User: The target is an immunity 22 family protein from Deinococcus: MSLNQPDIVTLWVLRTDAPETVAALFTTPYTEDGDATPSAFMEAYRLPGYDEDFAELHLGGTAEALIQAAASTWRTLDEQALSRLPTGAWNGLYLLSGQAGDEWTAPERRPPMPHGEVQIGEVVFRLVDSCHVLVRP

The starting nanobody, numbered sequentially along its chain, is: QLQLVESGGGLVQPGGSLRLSCEASGSSFRGYVMAWYRQAPGKQRELVAMISSGGGPNYADSVKGRFTISRDNAKNTVYLQMNSLRPEDTAIYYCAAFSARPGSNENHWGKGTPVTVSS

Here is the predicted structure of the unmutated complex.
């Protein structure tokens, strides 16, 4: 039995006054043939498809509190992320683990993601970091 | 399906207080972001406050220090305590619940409860 597994967690903060619009930014529309198409978030961050079961979305409060709560699952996430948290009135968090797909964990083989603030619909996102964390099974 | 029913609205003098309640039924609201919106005549609906279990509350600048959102998961109820009310707080107040699951379009709205602050 493994005690811990190393993983990569990529973290975005977000800010919005329209929280009702956030979850839909991650919808993957389907063609008539049943193929998934990229979500608005995937398009904005130039991401390949990934398994959304390994994504977490948290809204409300402050990003600091949300990161601290997430660190119960993703050990050392708070230590790595809080010192790099950009200033702003961030009220949400999106996390994507490397378990979402192999191409996800090979950043040298992906196009570079935008840095700075990115507006998608009514929501402003900012990439914080990719953190190497330990996850208990 | 989750149903939201607001109560506690009414007529109040400036400087007064009201407490709005929003009771959820049909399922637990535990996995939802809960929020209060308001819409005054001739204006667009605006977020007043929201609350989650992990991140705590957020408030519009216009109500900070006067309004308090809270939730009681055991009672499936969210509250908005409104103090130091002003005529510009006059609006229909709506309770809302939004899924935080990525890719979800699950949004639930109450019917609204009117609040009038008469000068």
């Amino acid at each position: 039995m493994s005690l811990n597994q190393p993983d990569i967690v990529t973290l975005w903060v977000l800010r919005t006054d329209a929280p009702e619009t956030v979850a839909a930014l991650f919808t993957t529309p389907y063609t008539e043939d049943g193929d998934a198409t990229p979500s608005a978030f995937m398009e904005a961050y130039r991401l390949p498809g990934y398994d959304e079961d390994f994504a977490e979305l948290h809204l409300g409060g402050t990003a600091e509190a949300l990161i601290q709560a997430a660190a119960s699952t993703w050990r050392t996430l708070d230590e790595q992320a809080l010192s790099r948290l950009p200033t702003g009135a961030w009220n949400g968090l999106y996390l994507l683990s490397g378990q979402a797909g192999d191409e996800w964990t090979a950043p040298e083989r992906r196009p570079p993601m935008p840095h700075g603030e990115v507006q998608i619909g009514e929501v402003v996102f900012r990439l914080v970091d990719s953190c190497h964390v330990l996850v208990r099974p | 399906q989750l149903q939201l029913v607001e109560s506690g609205g009414g007529l109040v003098q400036p400087g007064g207080s009201l407490r709005l309640s929003c009771e959820a039924s049909g399922s637990s609201f535990r996995g939802y972001v809960m929020a209060w919106y308001r819409q005054a005549p001739g204006k667009q609906r605006e977020l007043v406050a929201m609350i989650s279990s992990g991140g705590g509350p957020n408030y519009a600048d216009s109500v900070k220090g006067r309004f308090t959102i809270s939730r009681d998961n055991a009672k499936n109820t969210v509250y908005l305590q409104m103090n130091s009310l002003r005529p510009e707080d006059t609006a229909i107040y709506y309770c809302a619940a939004f899924s935080a699951r990525p890719g979800s379009n699950e949004n639930h709205w109450g019917k609204g409860t009117p609040v009038t602050v008469s000068s």

Model: All structures and binding effects here are model predictions, with no experiment behind them.

User: What does P57R with F98K do to the nanobody?

Model: Pro57 in CDR2 grazes target Gly61, and Phe98 in CDR3 rests against target Pro19 and Glu20. The mutant is expected to be a far weaker binder, and it has no reliable predicted placement. Burying a charge at 98 may be costly, though either substitution could be responsible.

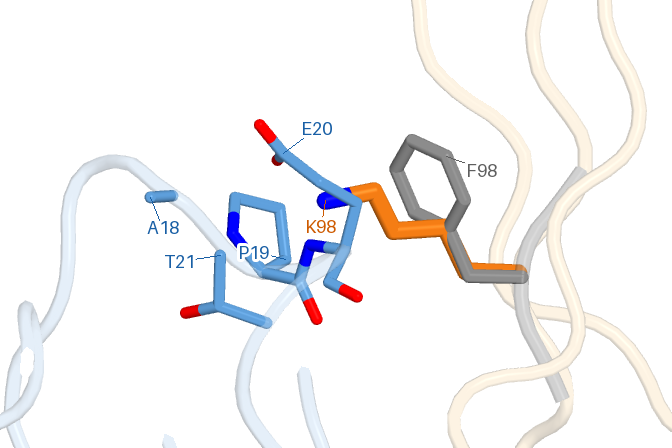
F98K overlaid on the template's pose near target Pro19 and Glu20, with the old side chain gray, the new one orange and target residues blue. These views use one predicted model apiece and draw its polar contacts as dashes; some don't hold up in repeat predictions, and the text doesn't count them.

User: And P57Q alone, at that light contact with target Gly61?

Model: It is superior by the score and becomes the template, the design that further substitutions build on. Gln57 still only grazes Gly61. Binder Ser52 now lies against target Gly60, while binder Ser52, Gly55 and Gly56 lose hydrogen bonds to the target backbone. These contacts do not explain the gain.

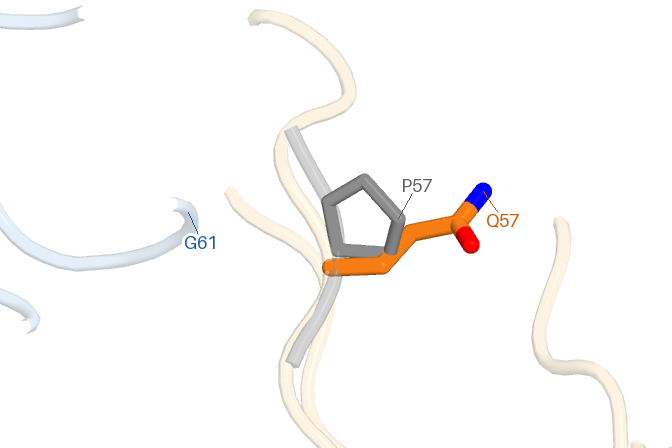
P57Q beside target Gly61.

User: What about P102E and G103Y in CDR3?

Model: Pro102 nestles against target Phe26, Leu57 and Tyr94, and the Gly103 backbone hydrogen-bonds to target Ala23 and Thr27. The pair is computed to be highly unfavorable, leaving no dependable pose. Glutamate probably suits that hydrophobic patch poorly, and tyrosine may crowd the loop.

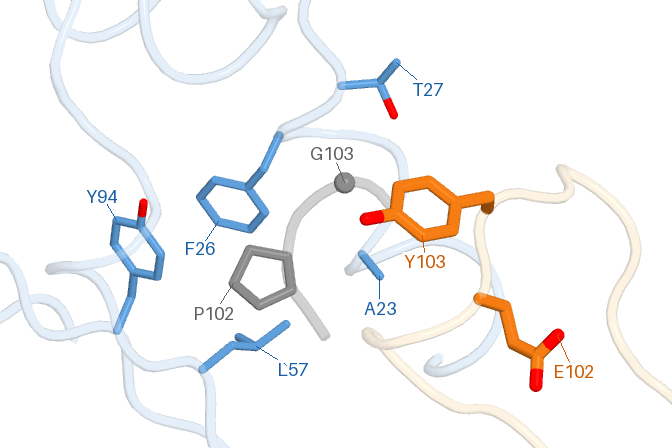
P102E and G103Y overlaid on the template's pose, with target Ala23, Phe26, Thr27, Leu57 and Tyr94.

User: How do A100W and R101W fare?

Model: In CDR3, Ala100 contacts target Leu59 and Arg101 just reaches target Ala23. This mutant is far inferior by the score, and its placement is uncertain. Two indole rings may be too much bulk here.

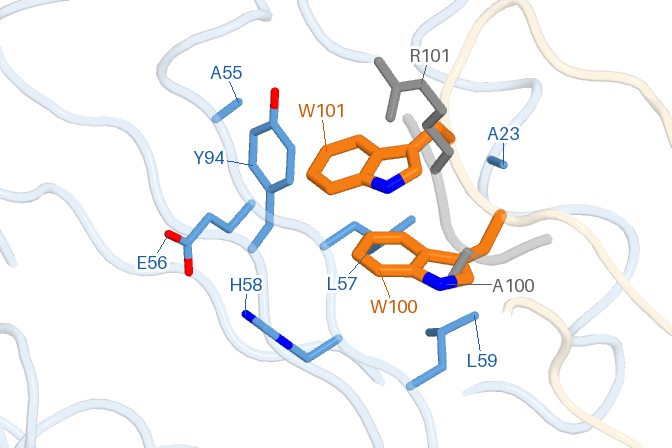
A100W and R101W superimposed on the template's pose, near target Ala23, Leu57, Leu59 and Tyr94.

User: What happens with M50S?

Model: Met50 in CDR2 lies against target Pro19 and Asn91. With serine, the nanobody is expected to be a much weaker binder and cannot be placed with confidence. A short polar side chain likely leaves empty the space that methionine fills.

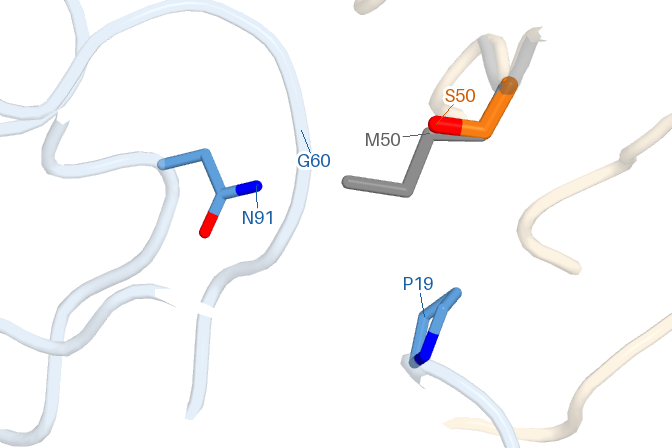
M50S laid onto the template's pose, with target Pro19, Gly60 and Asn91.

User: And S52G with A100V?

Model: Ser52 touches target Gly60, and Ala100 touches target Leu59. The combination is computed to be favorable, so both enter the template. Gly52 skims Leu59 and Gly60, while Val100 reaches target Leu57 as well as Leu59. Better hydrophobic packing along that strand is a plausible cause, though neither substitution is tested alone.

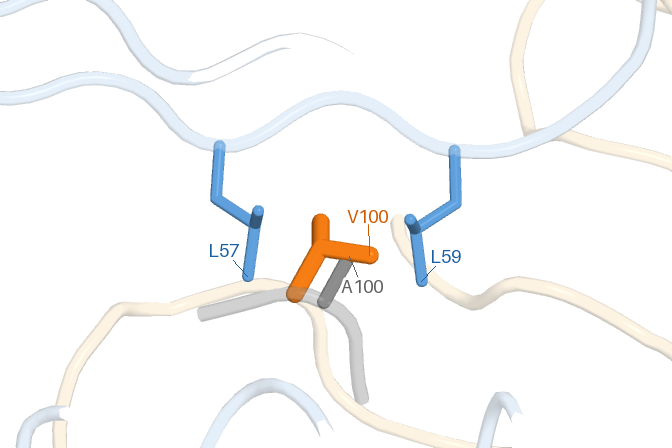
A100V beside target Leu57 and Leu59.

User: What do V33S and G103L do?

Model: Val33 in CDR1 sits against target Leu59, and Gly103 bonds through its backbone to target Ala23 and Thr27. The mutant is inferior by the score. Ser33 keeps the Leu59 contact and hydrogen-bonds to its backbone, but Leu103 trades the glycine's bonds for contact with target Glu52. Packing shifts elsewhere too, with binder Met50 and Phe98 meeting Leu59 as Val100 leaves it. The lost bonds or this rearrangement may account for the decline.

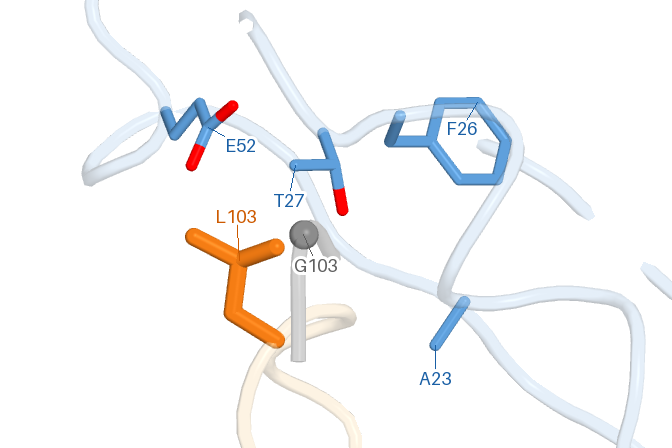
G103L with target Ala23, Phe26, Thr27 and Glu52.

User: How about F98S with N105M?

Model: Phe98 covers target Pro19 and Glu20, while Asn105 in CDR3 brushes target Ala24. This change is computed to be strongly unfavorable, and no trustworthy pose emerges. Serine is probably too small and polar to cover the proline ring, although Met105 may contribute.

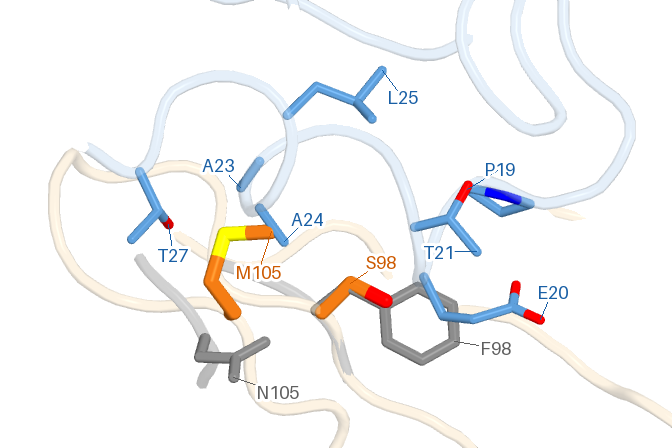
F98S and N105M overlaid on the template's pose, near target Pro19, Glu20 and Ala24.

User: And F98M with G103K?

Model: These replace the ring against target Pro19 and Glu20 and the glycine bonded to target Ala23 and Thr27. The mutant is about level by the score, so the template stays. Met98 preserves the ring's contacts. Lys103 loses the bonds and only grazes target Glu52, and binder Pro102 moves from target Phe26, Leu57 and Tyr94 to Glu52. Binder Asn105 settles against target Ala24. Methionine seems acceptable at 98, but the contacts do not show why those losses cost so little.

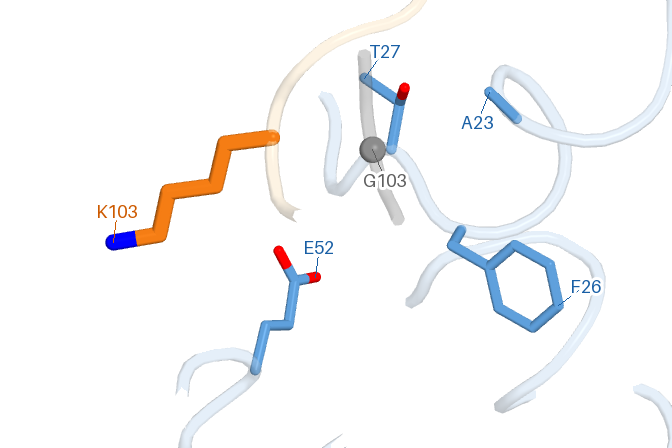
G103K with target Ala23, Phe26, Thr27 and Glu52.

User: What if F98Y adds a hydroxyl to the ring facing target Pro19 and Glu20?

Model: The result is expected to be a weaker binder. Tyr98 touches the same residues, so the contacts offer no explanation; perhaps the hydroxyl is partly buried without a partner.

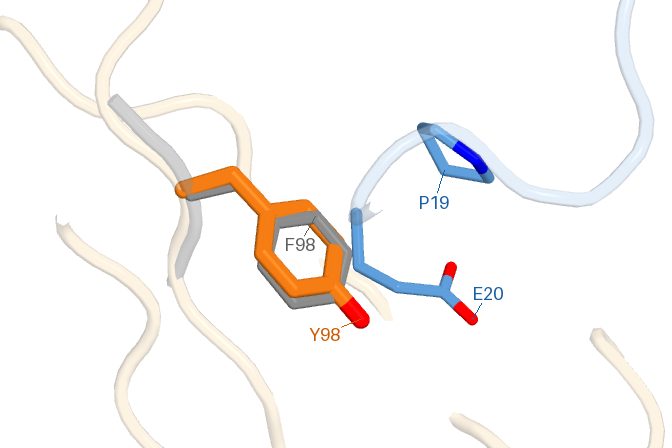
F98Y beside target Pro19 and Glu20.

User: What about F98V with N105T?

Model: Phe98 again starts against target Pro19 and Glu20, with Asn105 at the edge of target Ala24. This mutant is expected to be a stronger binder and becomes the template. Val98 retains the ring's contacts, and Thr105 lightly meets target Ala24 and Thr27. A compact nonpolar residue may fit better at 98, but the credit cannot be divided.

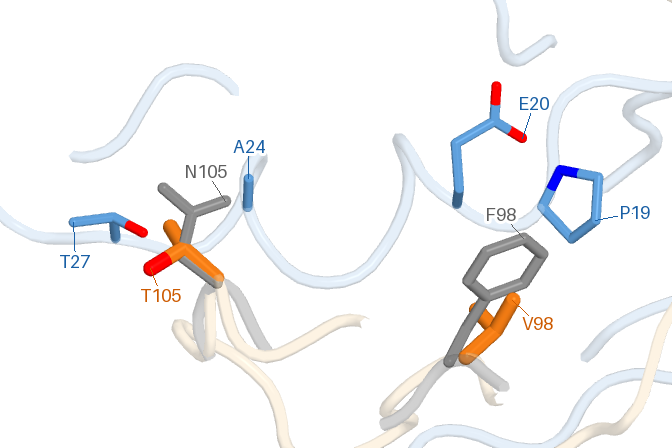
F98V and N105T with target Pro19, Glu20, Ala24 and Thr27.

User: How does V33L compare?

Model: Val33 leans on target Leu59. The substitution is computed to be roughly neutral and is not kept. Leu33 holds that contact and reaches target Pro19, which binder Val98 gives up, so gain and loss may cancel.

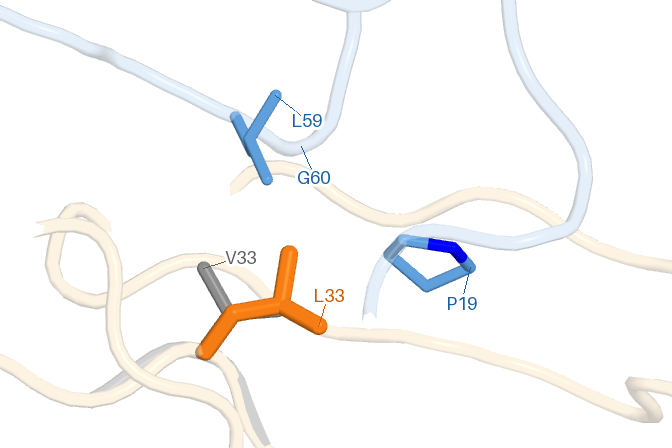
V33L with target Pro19, Leu59 and Gly60.

User: And R101I?

Model: Arg101 makes only glancing contact with target Ala23. By the score the mutant is essentially equivalent, and the template keeps arginine. Ile101 is just as peripheral, suggesting that neither side chain contributes much.

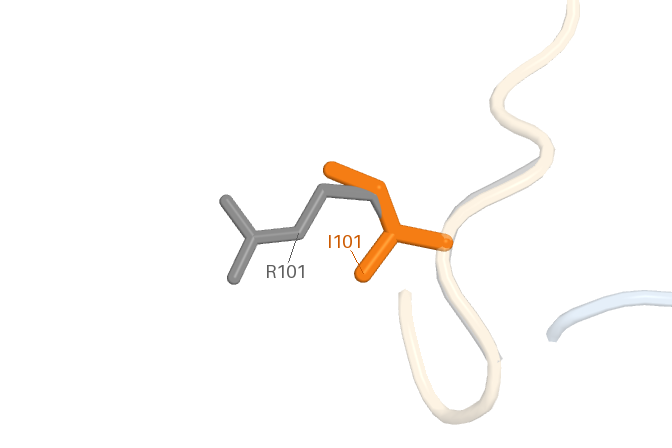
R101I, with no target residue close enough to be drawn.

User: What comes of G56A with N107Y?

Model: Gly56 in CDR2 skims target Gly60 and Gly61. Asn107 in CDR3 rests on target Glu20 and hydrogen-bonds to its backbone. The mutant is far inferior by the score, with no reliable placement. Tyrosine may break that bond, or alanine may strain a turn that needs glycine.

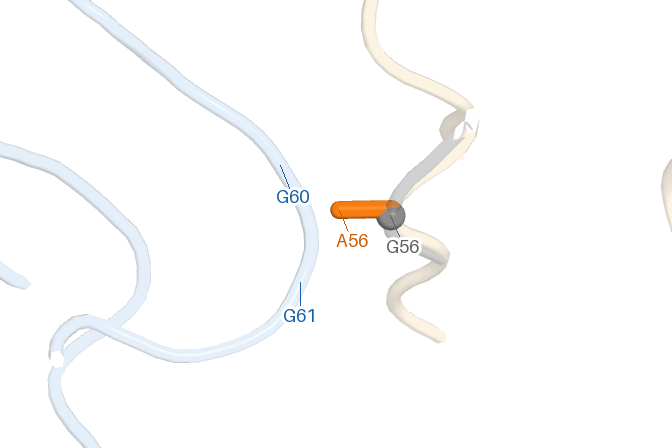
G56A superimposed on the template's pose, beside target Gly60 and Gly61.

User: What about G52L with V98L?

Model: Gly52 lies just within reach of target Leu59 and Gly60, and Val98 meets target Pro19 and Glu20. A much weaker binder is expected. Leu52 now presses on Leu59 and Gly60, and Leu98 keeps the valine's partners, but binder Val100 loses target Leu57 and binder Pro102 loses target Ala55. The added bulk may lift CDR3 away from that strand.

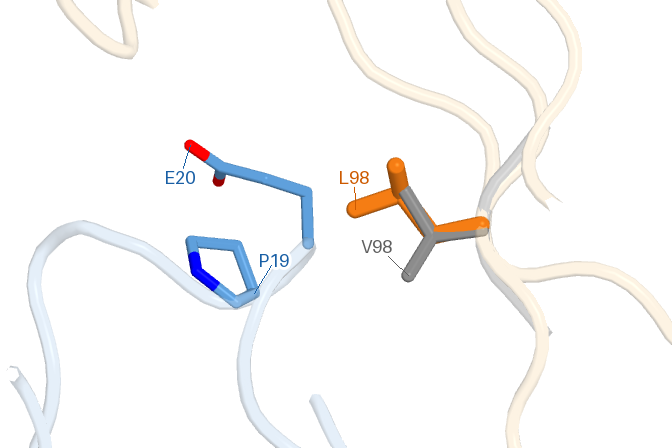
V98L beside target Pro19 and Glu20.

User: And N58D with V98F?

Model: Asn58 in CDR2 touches target Gly61 and hydrogen-bonds to its backbone, while Val98 contacts target Pro19 and Glu20. The pair is computed to be unfavorable. Asp58 keeps the bond and lies against target Gly60 and Asn91, binder Met50 loses Asn91, and Phe98 touches what valine does. The cost could come from the new charge, the returning ring or both.

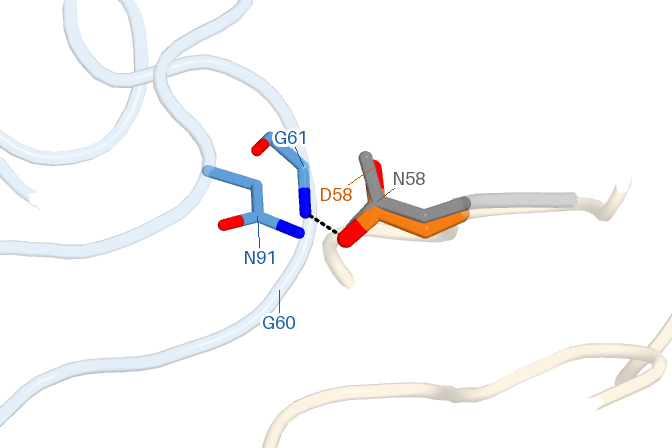
N58D with target Gly60, Gly61 and Asn91.

User: Which design ranks highest overall?

Model: The template carrying S52G, P57Q, F98V, A100V and N105T is far superior to the start by the score, and its interface is predicted with confidence: QLQLVESGGGLVQPGGSLRLSCEASGSSFRGYVMAWYRQAPGKQRELVAMIGSGGGQNYADSVKGRFTISRDNAKNTVYLQMNSLRPEDTAIYYCAAVSVRPGSTENHWGKGTPVTVSS

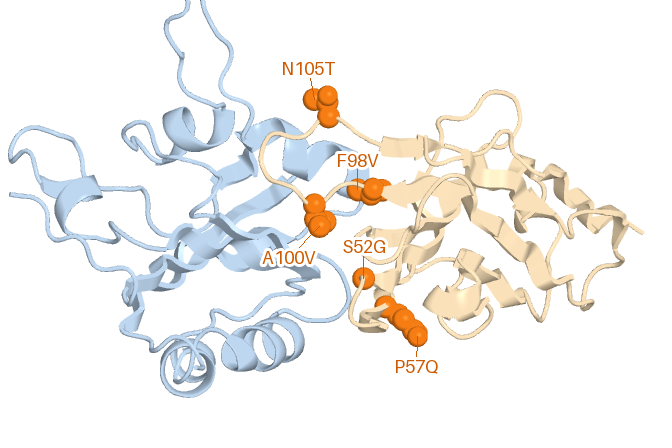
The final complex, with the target pale blue, the binder pale orange and side chains that differ from the start as orange spheres.

User: What does this target want from a binder?

Model: The predictions favor closely fitting nonpolar side chains over two areas. Around target Pro19 and Glu20, the binder uses Leu47, Met50, Val98 and Trp109, with Tyr37 and Asn107 hydrogen-bonding to Glu20. Position 50 strongly prefers methionine to serine, and 98 does best with valine, alongside Thr105. Along the target strand bearing Leu57 and Leu59, the binder uses Val33, Val100 and Pro102, the last also reaching target Phe26 and Tyr94. Binder Asn58 and the backbones of Gly103 and Ser104 add hydrogen bonds to the target backbone.

Leucine at 33 and isoleucine at 101 are tolerated. The predictions disfavor serine at 50 and tyrosine at 98. From paired substitutions only, they also argue against lysine or serine at 98, acidic residues at 58 or 102, and large side chains at 52, 100 or 107.